User: A tyrosine on one strand of a bacterial ribosomal-protein-alanine N-acetyltransferase stands out in this site, with several side chains of an antibody Fv gathered around it. What makes a better binder here?

Target: MGYKLDKDEIKNGYTTEAVKRGIDIIFNDFKLHRIEANIMPKNKPSLKVVEKLGFYNEGIAYKYLKINGKWEDHIHMVLLNDKV

Starting Fv: VH: QVQLTESGPGLVAPSQSLSITCTVSGFSLDNHNIHWVRQPPGKGLEWLVVILIGGGAKYNSALKSRLSISKDNSKSQVFLKMNSLQTDDTAMYYCARNATLDYWGQGTTLTVSS VL: DIELTQSPATLSVTPGDSVSLSCRASQSIYTLVHWYQQKSHESPRLLIKYADDLESGIPSRFSGSGSGTDFTLSINSVETEDFGMYFCQQGLRPPFTFGGGTKLEIK

Modelled complex:
């Protein structure tokens, strides 16, 4: 059971505080076990935010999503909830 | 203040198993991933494994068959186990915090010798 | 696995010189490169993350640049405390491999 954050298509540069509150809701209120943030490698602000929050880089998905007419690579950043 | 401290047996015979402990302070294993990196004498750095916040681990595939990792968050300890030791496993073993390896322990030397 | 090639293997300089150390990746790693310093008999220390982001507490004479496959660590006006080994690491995908290192030594 998991949740996906879409940070590259809607909003770049989510604050660490905003993402942390979203994580707390997802894990504590919805009891989900996994959060995925699929982030374009060029989006350094988003990568730094999720890294600071303990997300792990599981690897890169080449040409993962089409954005503005171009297929873009994405890094799968993952955080697990071991209390569910 | 953030600290990581490795402890291990020092000297081990070939074909034996190794267990090394990383003890952390100044932060919680609930909030940080821990990586292991080794360095043979006079050589470069080799990434081994990460143990994740939520449990689970990701291993360097070249070593996966011989490595296992676990942790006890209540004791602030991470445990690295390596089986079937060979002389070329002789190295300094470090634990380090987060994907950017922003804090490192002082390392513990493992010598594999008859 | 993504290979990182560091050059030169050894760089001999006089304190006060400005230097650049090279790290080249076998495929694009975008800006996901981290740089570490290791002095003799010490653990590595993070200097630069994500190609150009200076870690807190690191002197401003250190800087990083590059993207794609070619990356540079620069030291303006080398101090005597800067001599040692320098390693780059790629953060794009596991295994998170290191370069072979560059030794910065006194001439």
């Amino acid at each position: 059971m998991g949740y996906k954050l879409d940070k590259d298509e809607i909003k770049n540069g989510y604050t660490t505080e905003a993402v942390k509150r979203g994580i707390d809701i997802i894990f504590n209120d919805f009891k989900l076990h996994r959060i995925e943030a699929n982030i374009m490698p060029k989006n350094k602000p988003s990568l730094k935010v999720v890294e600071k929050l303990g997300f792990y880089n599981e690897g890169i998905a080449y040409k993962y999503l089409k954005i503005n007419g171009k297929w873009e690579d994405h890094i799968h950043m993952v955080l697990l909830n071991d209390k569910v | 203040q953030v600290q990581l401290t490795e402890s291990g047996p020092g000297l081990v015979a070939p074909s034996q198993s190794l267990s090394i402990t990383c003890t952390v302070s100044g932060f919680s294993l609930d909030n940080h991933n821990i990586h292991w990196v080794r360095q043979p004498p006079g050589k470069g750095l080799e990434w081994l494994v990460v143990i994740l916040i939520g449990g689970g681990a990701k291993y360097n595939s070249a070593l996966k068959s011989r490595l296992s990792i676990s942790k006890d968050n209540s004791k602030s300890q991470v445990f690295l186990k390596m089986n079937s030791l060979q002389t070329d496993d002789t190295a300094m073993y470090y634990c380090a915090r987060n994907a950017t390896l922003d804090y490192w322990g002082q390392g513990t030397t493992l010598t594999v010798s008859s | 696995d993504i290979e990182l090639t560091q050059s030169p293997a050894t760089l001999s300089v006089t304190p006060g010189d400005s230097v650049s150390l090279s790290c080249r990746a076998s495929q694009s790693i975008y800006t996901l490169v981290h740089w570490y310093q290791q002095k003799s008999h010490e653990s590595p220390r993070l200097l630069i993350k994500y190609a150009d982001d200076l870690e807190s507490g690191i002197p401003s004479r250190f800087s990083g640049s590059g993207s794609g496959t070619d990356f540079t660590l620069s030291i303006n006006s080398v101090e005597t405390e800067d001599f040692g080994m320098y390693f780059c690491q790629q953060g794009l995908r596991p295994p998170f491999t290191f370069g072979g290192g560059t030794k910065l030594e006194i001439k």

Advisor: All structures and outcomes here are predictions from computed models of the complex, not measurements. Numbering runs sequentially along each chain, with no antibody scheme.

That tyrosine is target Tyr56, and heavy Val50, Leu52 and Lys58 of CDR-H2 rest against it. A target helix presents Lys44 and Lys48, which form salt bridges with light Asp52 and Asp53 respectively. Light Tyr30 lies against target Pro41 and hydrogen-bonds to target Asp73, both in loops.

User: What happens with light Ile29Val, Thr31Val and Pro94Asp?

Advisor: The variant ranks higher and becomes the current lead. In CDR-L3, Asp94 hydrogen-bonds to target Tyr56, which proline only grazes. In CDR-L1, Val31 settles against target Lys44, while position 29 has no lasting contact with either side chain. The new contacts may both help, but their effects cannot be separated.

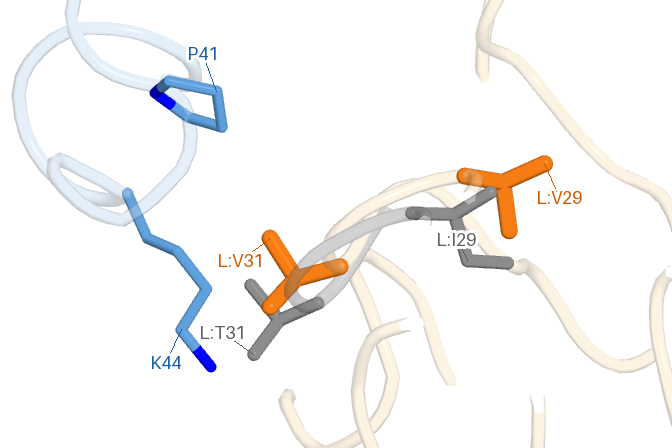
Light Thr31Val and Ile29Val are shown with target Pro41 and Lys44, with old side chains gray, new ones orange and target residues blue. The close-ups each come from a single predicted structure, whose polar contacts are dashed; a bond that most other predictions lack is treated as absent in the text.

User: How about heavy Asn33Lys and Lys58Arg with light Tyr30Gln?

Advisor: This is predicted to weaken binding, so the current lead stays. Heavy Lys33 trades a hydrogen bond to the backbone of target Gly54 for one to Phe55, and adds a salt bridge to target Glu51. Heavy Arg58 still rests on target Tyr56. Light Gln30 keeps the bond to target Asp73 but no longer packs against it. Losing the aromatic ring may outweigh the polar gains.

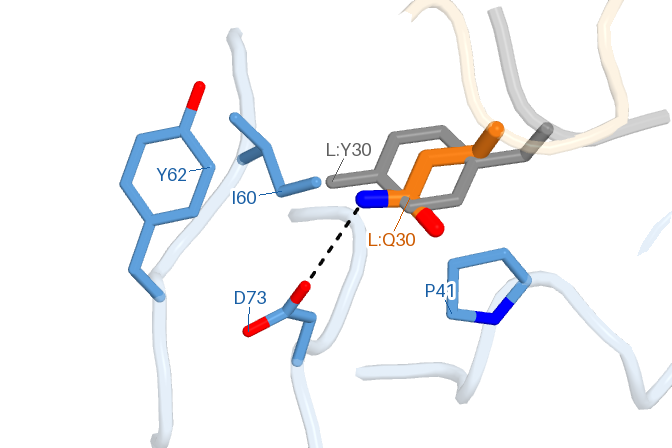
Light Tyr30Gln is shown with target Pro41, Ile60, Tyr62 and Asp73.

User: And heavy Leu52Val, Gly54Glu and Thr100Phe with light Asp53Tyr?

Advisor: It ranks far lower and is dropped. Heavy Val52 stays on target Tyr56, heavy Glu54 reaches target Tyr56 and Leu80, and heavy Phe100 leans on target Glu51. However, light Tyr53 gives up the salt bridge to target Lys48, and heavy Ala99 loses its backbone bond to target Glu51. The added bulk seems a poor trade for those polar pairings.

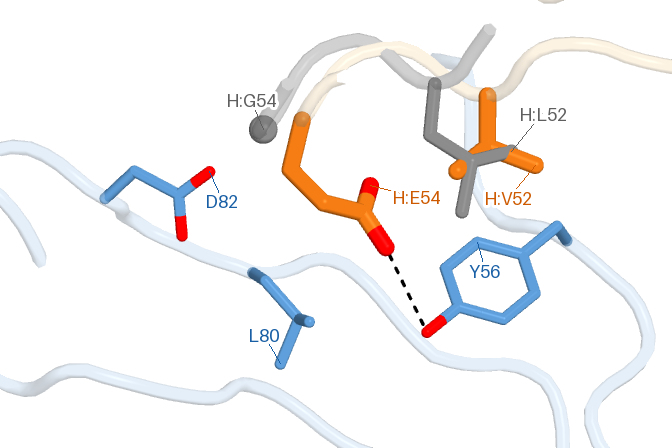
Heavy Gly54Glu and Leu52Val appear with target Tyr56, Leu80 and Asp82.

User: What do heavy Asn31Leu and Lys58Leu with light Gly91Thr do?

Advisor: By the model, this variant is much less likely to bind, and it is set aside. The replaced positions touch the target much as before, but target Tyr56 loses its contacts with heavy Val50 and light Asp94 and Phe96. That suggests an indirect disturbance of the fit around the tyrosine.

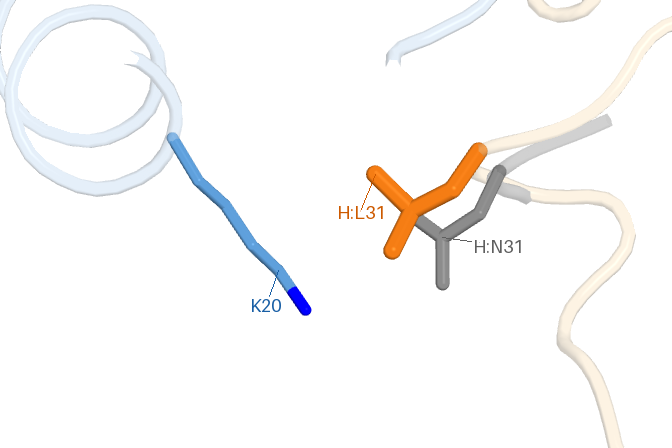
Heavy Asn31Leu is shown with target Lys20.

User: What about heavy His32Lys and Gly54Ala with light Asp52Ser?

Advisor: These replacements are predicted to strengthen binding and are carried forward. Heavy Lys32 in CDR-H1 hydrogen-bonds to the backbone of target Lys52, which histidine only brushes. The methyl group of heavy Ala54 meets target Leu80 and Asp82, perhaps filling a small gap. Light Ser52 holds target Lys44 with a hydrogen bond in place of the salt bridge.

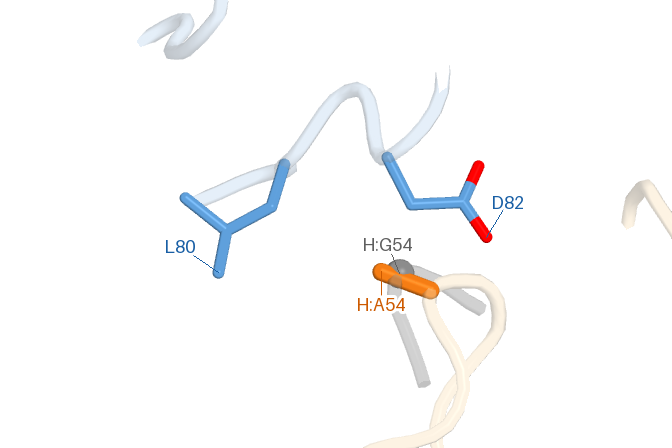
Heavy Gly54Ala appears with target Leu80 and Asp82.

User: How do heavy Leu52Phe with light Tyr30Arg and Asp53Trp fare?

Advisor: They rank far lower, leaving the current lead in place. The model cannot place this variant reliably, so its contacts are unknown. The replacements remove the tyrosine that bonds to target Asp73 and the carboxylate that now pairs with target Lys44 and Lys48, and either loss could matter.

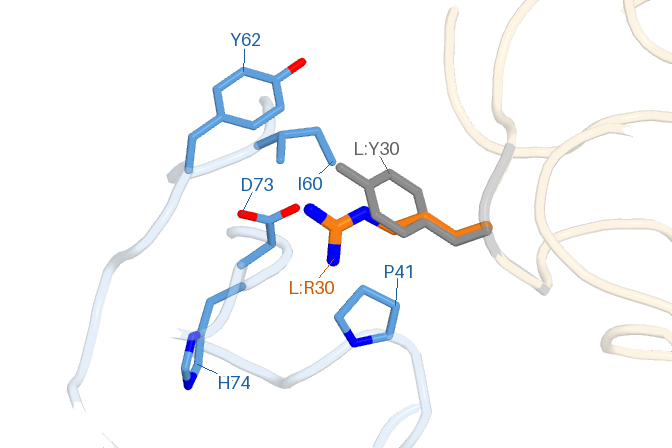
Light Tyr30Arg, overlaid on the earlier design's pose, is shown with target Pro41, Ile60, Tyr62 and Asp73.

User: And heavy Lys58Arg and Ala99Asn with light Leu92Phe?

Advisor: Predicted binding weakens, so none is kept. Heavy Asn99 in CDR-H3 adds hydrogen bonds to target Glu51 and the Phe55 backbone, while heavy Asn98 loses its packing on that glutamate. Heavy Arg58 and light Phe92 preserve their predecessors' contacts. The contacts do not readily explain the decline.

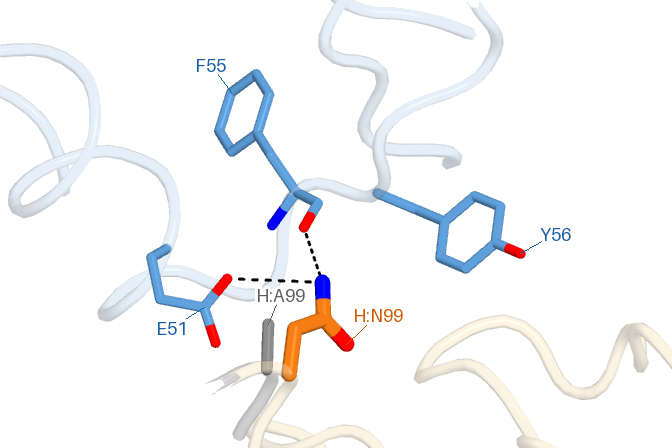
Heavy Ala99Asn is shown with target Glu51, Phe55 and Tyr56.

User: What comes of heavy Asn33Ser, Leu52Met and Thr100Lys?

Advisor: The variant ranks lower and is discarded. Heavy Lys100 gains a salt bridge to target Glu51, and heavy Met52 extends to target Leu79 and Leu80. But the shorter heavy Ser33 loses the bond to the backbone of target Gly54, and heavy Ala54 leaves target Leu80 and Asp82. The longer side chains may gain contacts at their neighbors' expense.

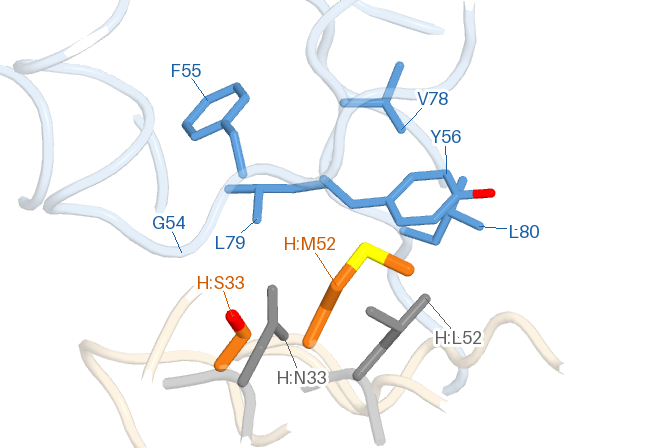
Heavy Leu52Met and Asn33Ser appear with target Gly54, Tyr56, Leu79 and Leu80.

User: How about heavy Ile53Thr with light Val31Ile, Gly91Ser and Asp94Leu?

Advisor: It ranks about the same, and the current lead stands. Heavy Thr53 still touches target Gly54, and light Ser91 only skims target Asn57. Light Ile31 adds packing on target Pro41, while light Leu94 cannot make aspartate's bond to target Tyr56. Gains and losses plausibly cancel.

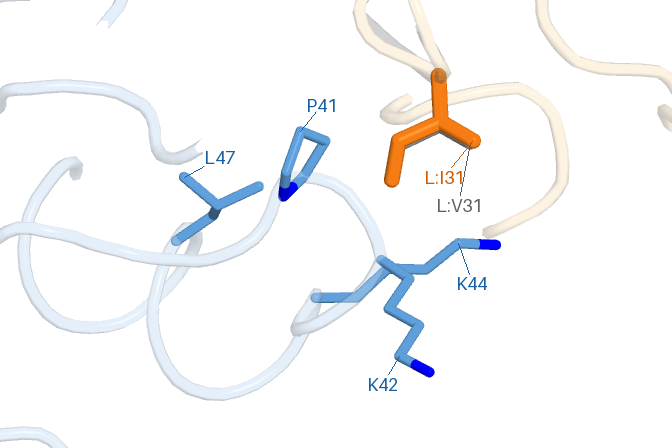
Light Val31Ile is shown with target Pro41, Lys42, Lys44 and Leu47.

User: What about heavy Thr100Ile with light Tyr30Ile and Phe96Ile?

Advisor: The model makes this variant less likely to bind, so it is not adopted. Heavy Ile100 loses the hydrogen bond to target Glu51, light Ile30 loses the one to target Asp73, and light Ile96 scarcely reaches target Tyr56. Isoleucine has no hydroxyl to offer those carboxylates, which may explain the drop.

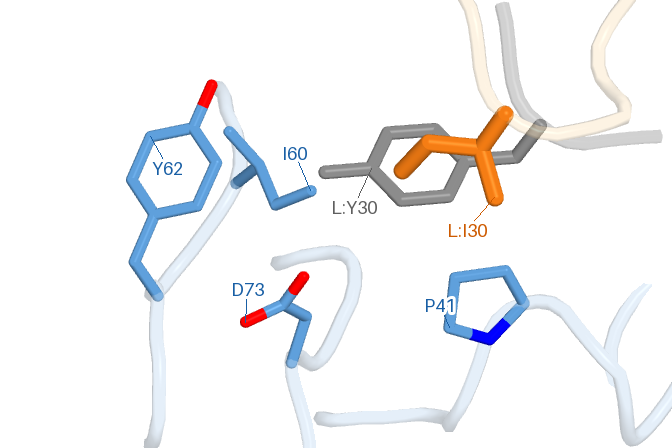
Light Tyr30Ile appears with target Pro41, Ile60, Tyr62 and Asp73.

User: And light Tyr30Glu, Val31Leu and Leu92Phe?

Advisor: These are predicted to weaken binding greatly and are dropped. No dependable arrangement of the complex emerges. A glutamate at light position 30 could repel target Asp73, but that is only an inference from the current lead's structure.

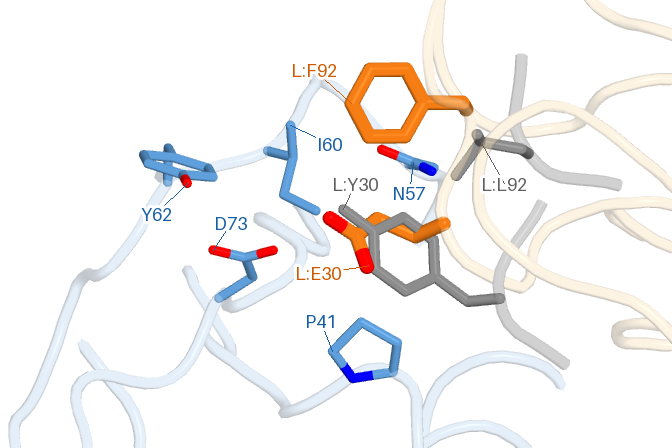
Light Tyr30Glu and Leu92Phe are shown with target Pro41, Asn57, Ile60 and Asp73.

User: What do heavy Leu52Lys, Lys58Arg and Ala99Ser do?

Advisor: The variant ranks higher and takes over as the current lead. Heavy Lys52 and Arg58 keep the packing on target Tyr56, as long side chains can against a ring, and heavy Val50 rejoins them. Heavy Ser99 retains the backbone bond to target Glu51. So little changes that the reason is unclear, and heavy Arg58 also occurs in lower-ranking variants.

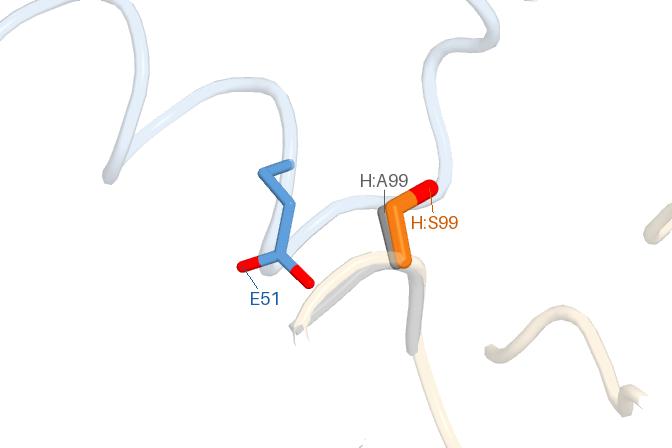
Heavy Ala99Ser is shown with target Glu51.

User: How do heavy Lys32Gln with light Tyr30Phe and Tyr50Trp fare?

Advisor: Binding is predicted to weaken, so the current lead stays. Light Phe30 keeps the ring's packing but lacks the hydroxyl that bonds to target Asp73. Heavy Gln32 loses the bond to the backbone of target Lys52. Light Trp50 shifts its packing from target Lys44 toward Glu51, which loses contact with heavy Asn98 and Ser99. Any of these could contribute.

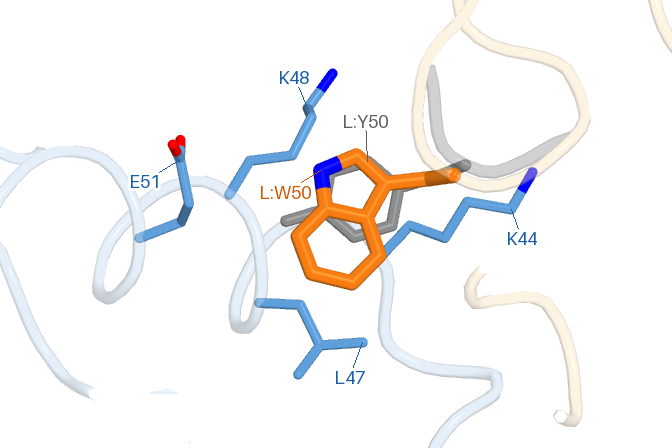
Light Tyr50Trp appears with target Lys44, Leu47, Lys48 and Glu51.

User: What about heavy Lys32Arg and Ile53Tyr with light Tyr30Ala and Asp94Val?

Advisor: This variant is far less likely to bind, by the model, and is set aside. Its position on the target is too uncertain to read contacts from. The side chains of light Ala30 and Val94 cannot hydrogen-bond to target Asp73 and Tyr56, a possible part of the cause.

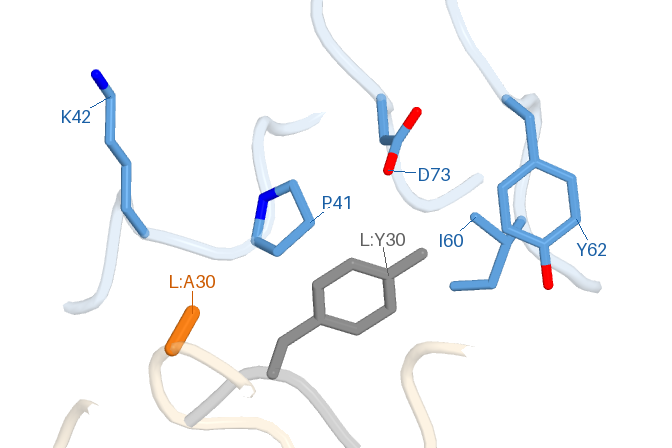
Light Tyr30Ala is shown with target Pro41, Ile60, Tyr62 and Asp73.

User: And heavy Asn31Asp, Ile53Thr and Gly56Asn?

Advisor: Predicted binding is essentially unchanged, and the current lead remains. Heavy Asp31 forms a salt bridge with target Lys20, heavy Thr53 loosens from target Gly54, and heavy Asn56 just brushes target Leu80. The bridge may be worth little, or be offset by the looser packing.

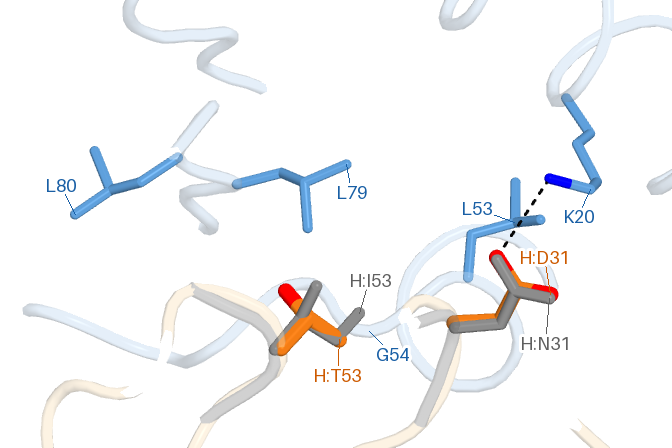
Heavy Asn31Asp and Ile53Thr appear with target Lys20, Gly54, Leu79 and Leu80.

User: What happens with heavy Asp30Arg, Ile53Thr and Thr100Ser plus light Phe96Leu?

Advisor: It ranks higher and becomes the current lead. Where aspartate has no lasting contact, heavy Arg30 forms a salt bridge with target Asp82, though it also lies against the like-charged target Lys83. Heavy Ser100 keeps the bonds to target Glu51, heavy Thr53 stays on target Gly54, and light Leu96 lets go of target Tyr56. Heavy Lys52 also gains a salt bridge to target Glu58. The new charge pairs are a plausible cause, though no replacement is tested alone.

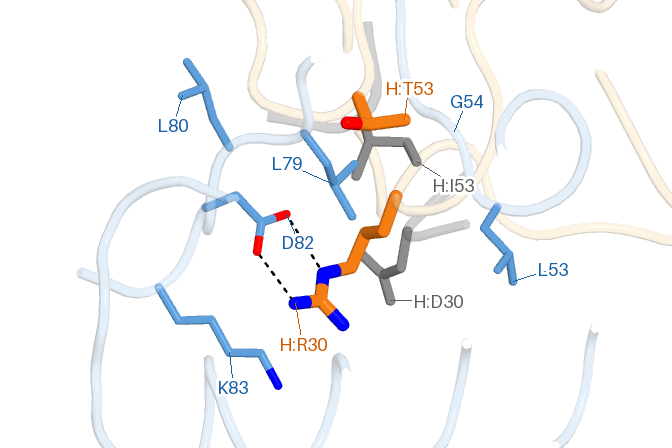
Heavy Ile53Thr and Asp30Arg are shown with target Gly54, Leu80, Asp82 and Lys83.

User: Which design is best overall, and what does this target want?

Advisor: That variant is the best, ranking far higher than the start, with a confidently predicted interface.

Its sequence: VH: QVQLTESGPGLVAPSQSLSITCTVSGFSLRNKNIHWVRQPPGKGLEWLVVIKTAGGARYNSALKSRLSISKDNSKSQVFLKMNSLQTDDTAMYYCARNSSLDYWGQGTTLTVSS VL: DIELTQSPATLSVTPGDSVSLSCRASQSVYVLVHWYQQKSHESPRLLIKYASDLESGIPSRFSGSGSGTDFTLSINSVETEDFGMYFCQQGLRDPLTFGGGTKLEIK

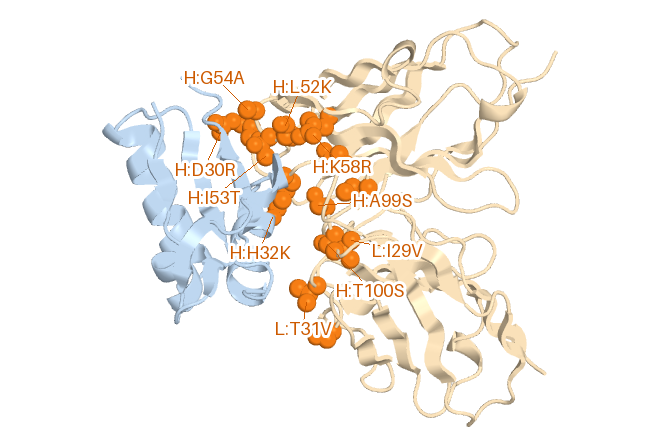
The whole final complex shows the target in pale blue, the binder in pale orange and side chains that differ from the start as orange spheres.

Because replacements come in groups, the preferences are inferences. On the light chain, the predictions favor tyrosine at position 30, with its ring on target Pro41 and its hydroxyl toward target Asp73; every variant replacing it ranks lower. They also favor light Asp53 opposite target Lys44 and Lys48, with light Tyr50 along the same helix, while serine suffices at light 52.

Around target Tyr56, they favor packing from heavy Val50 and Lys52 and a hydrogen bond from light Asp94, although one variant loses that bond without falling in rank. Small hydroxyl side chains at heavy 99 and 100 suit target Glu51, and heavy Lys32 and Asn33 supply hydrogen bonds to the target's backbone. Near target Asp82, the favored combination is a compact alanine at heavy 54 and a positive charge at heavy 30.

The predictions disfavor aromatics at light 53, phenylalanine at light 92 and bulky side chains at heavy 100. Above all, they favor adding contacts while leaving the polar pairings with target Asp73, Lys48 and Glu51 intact.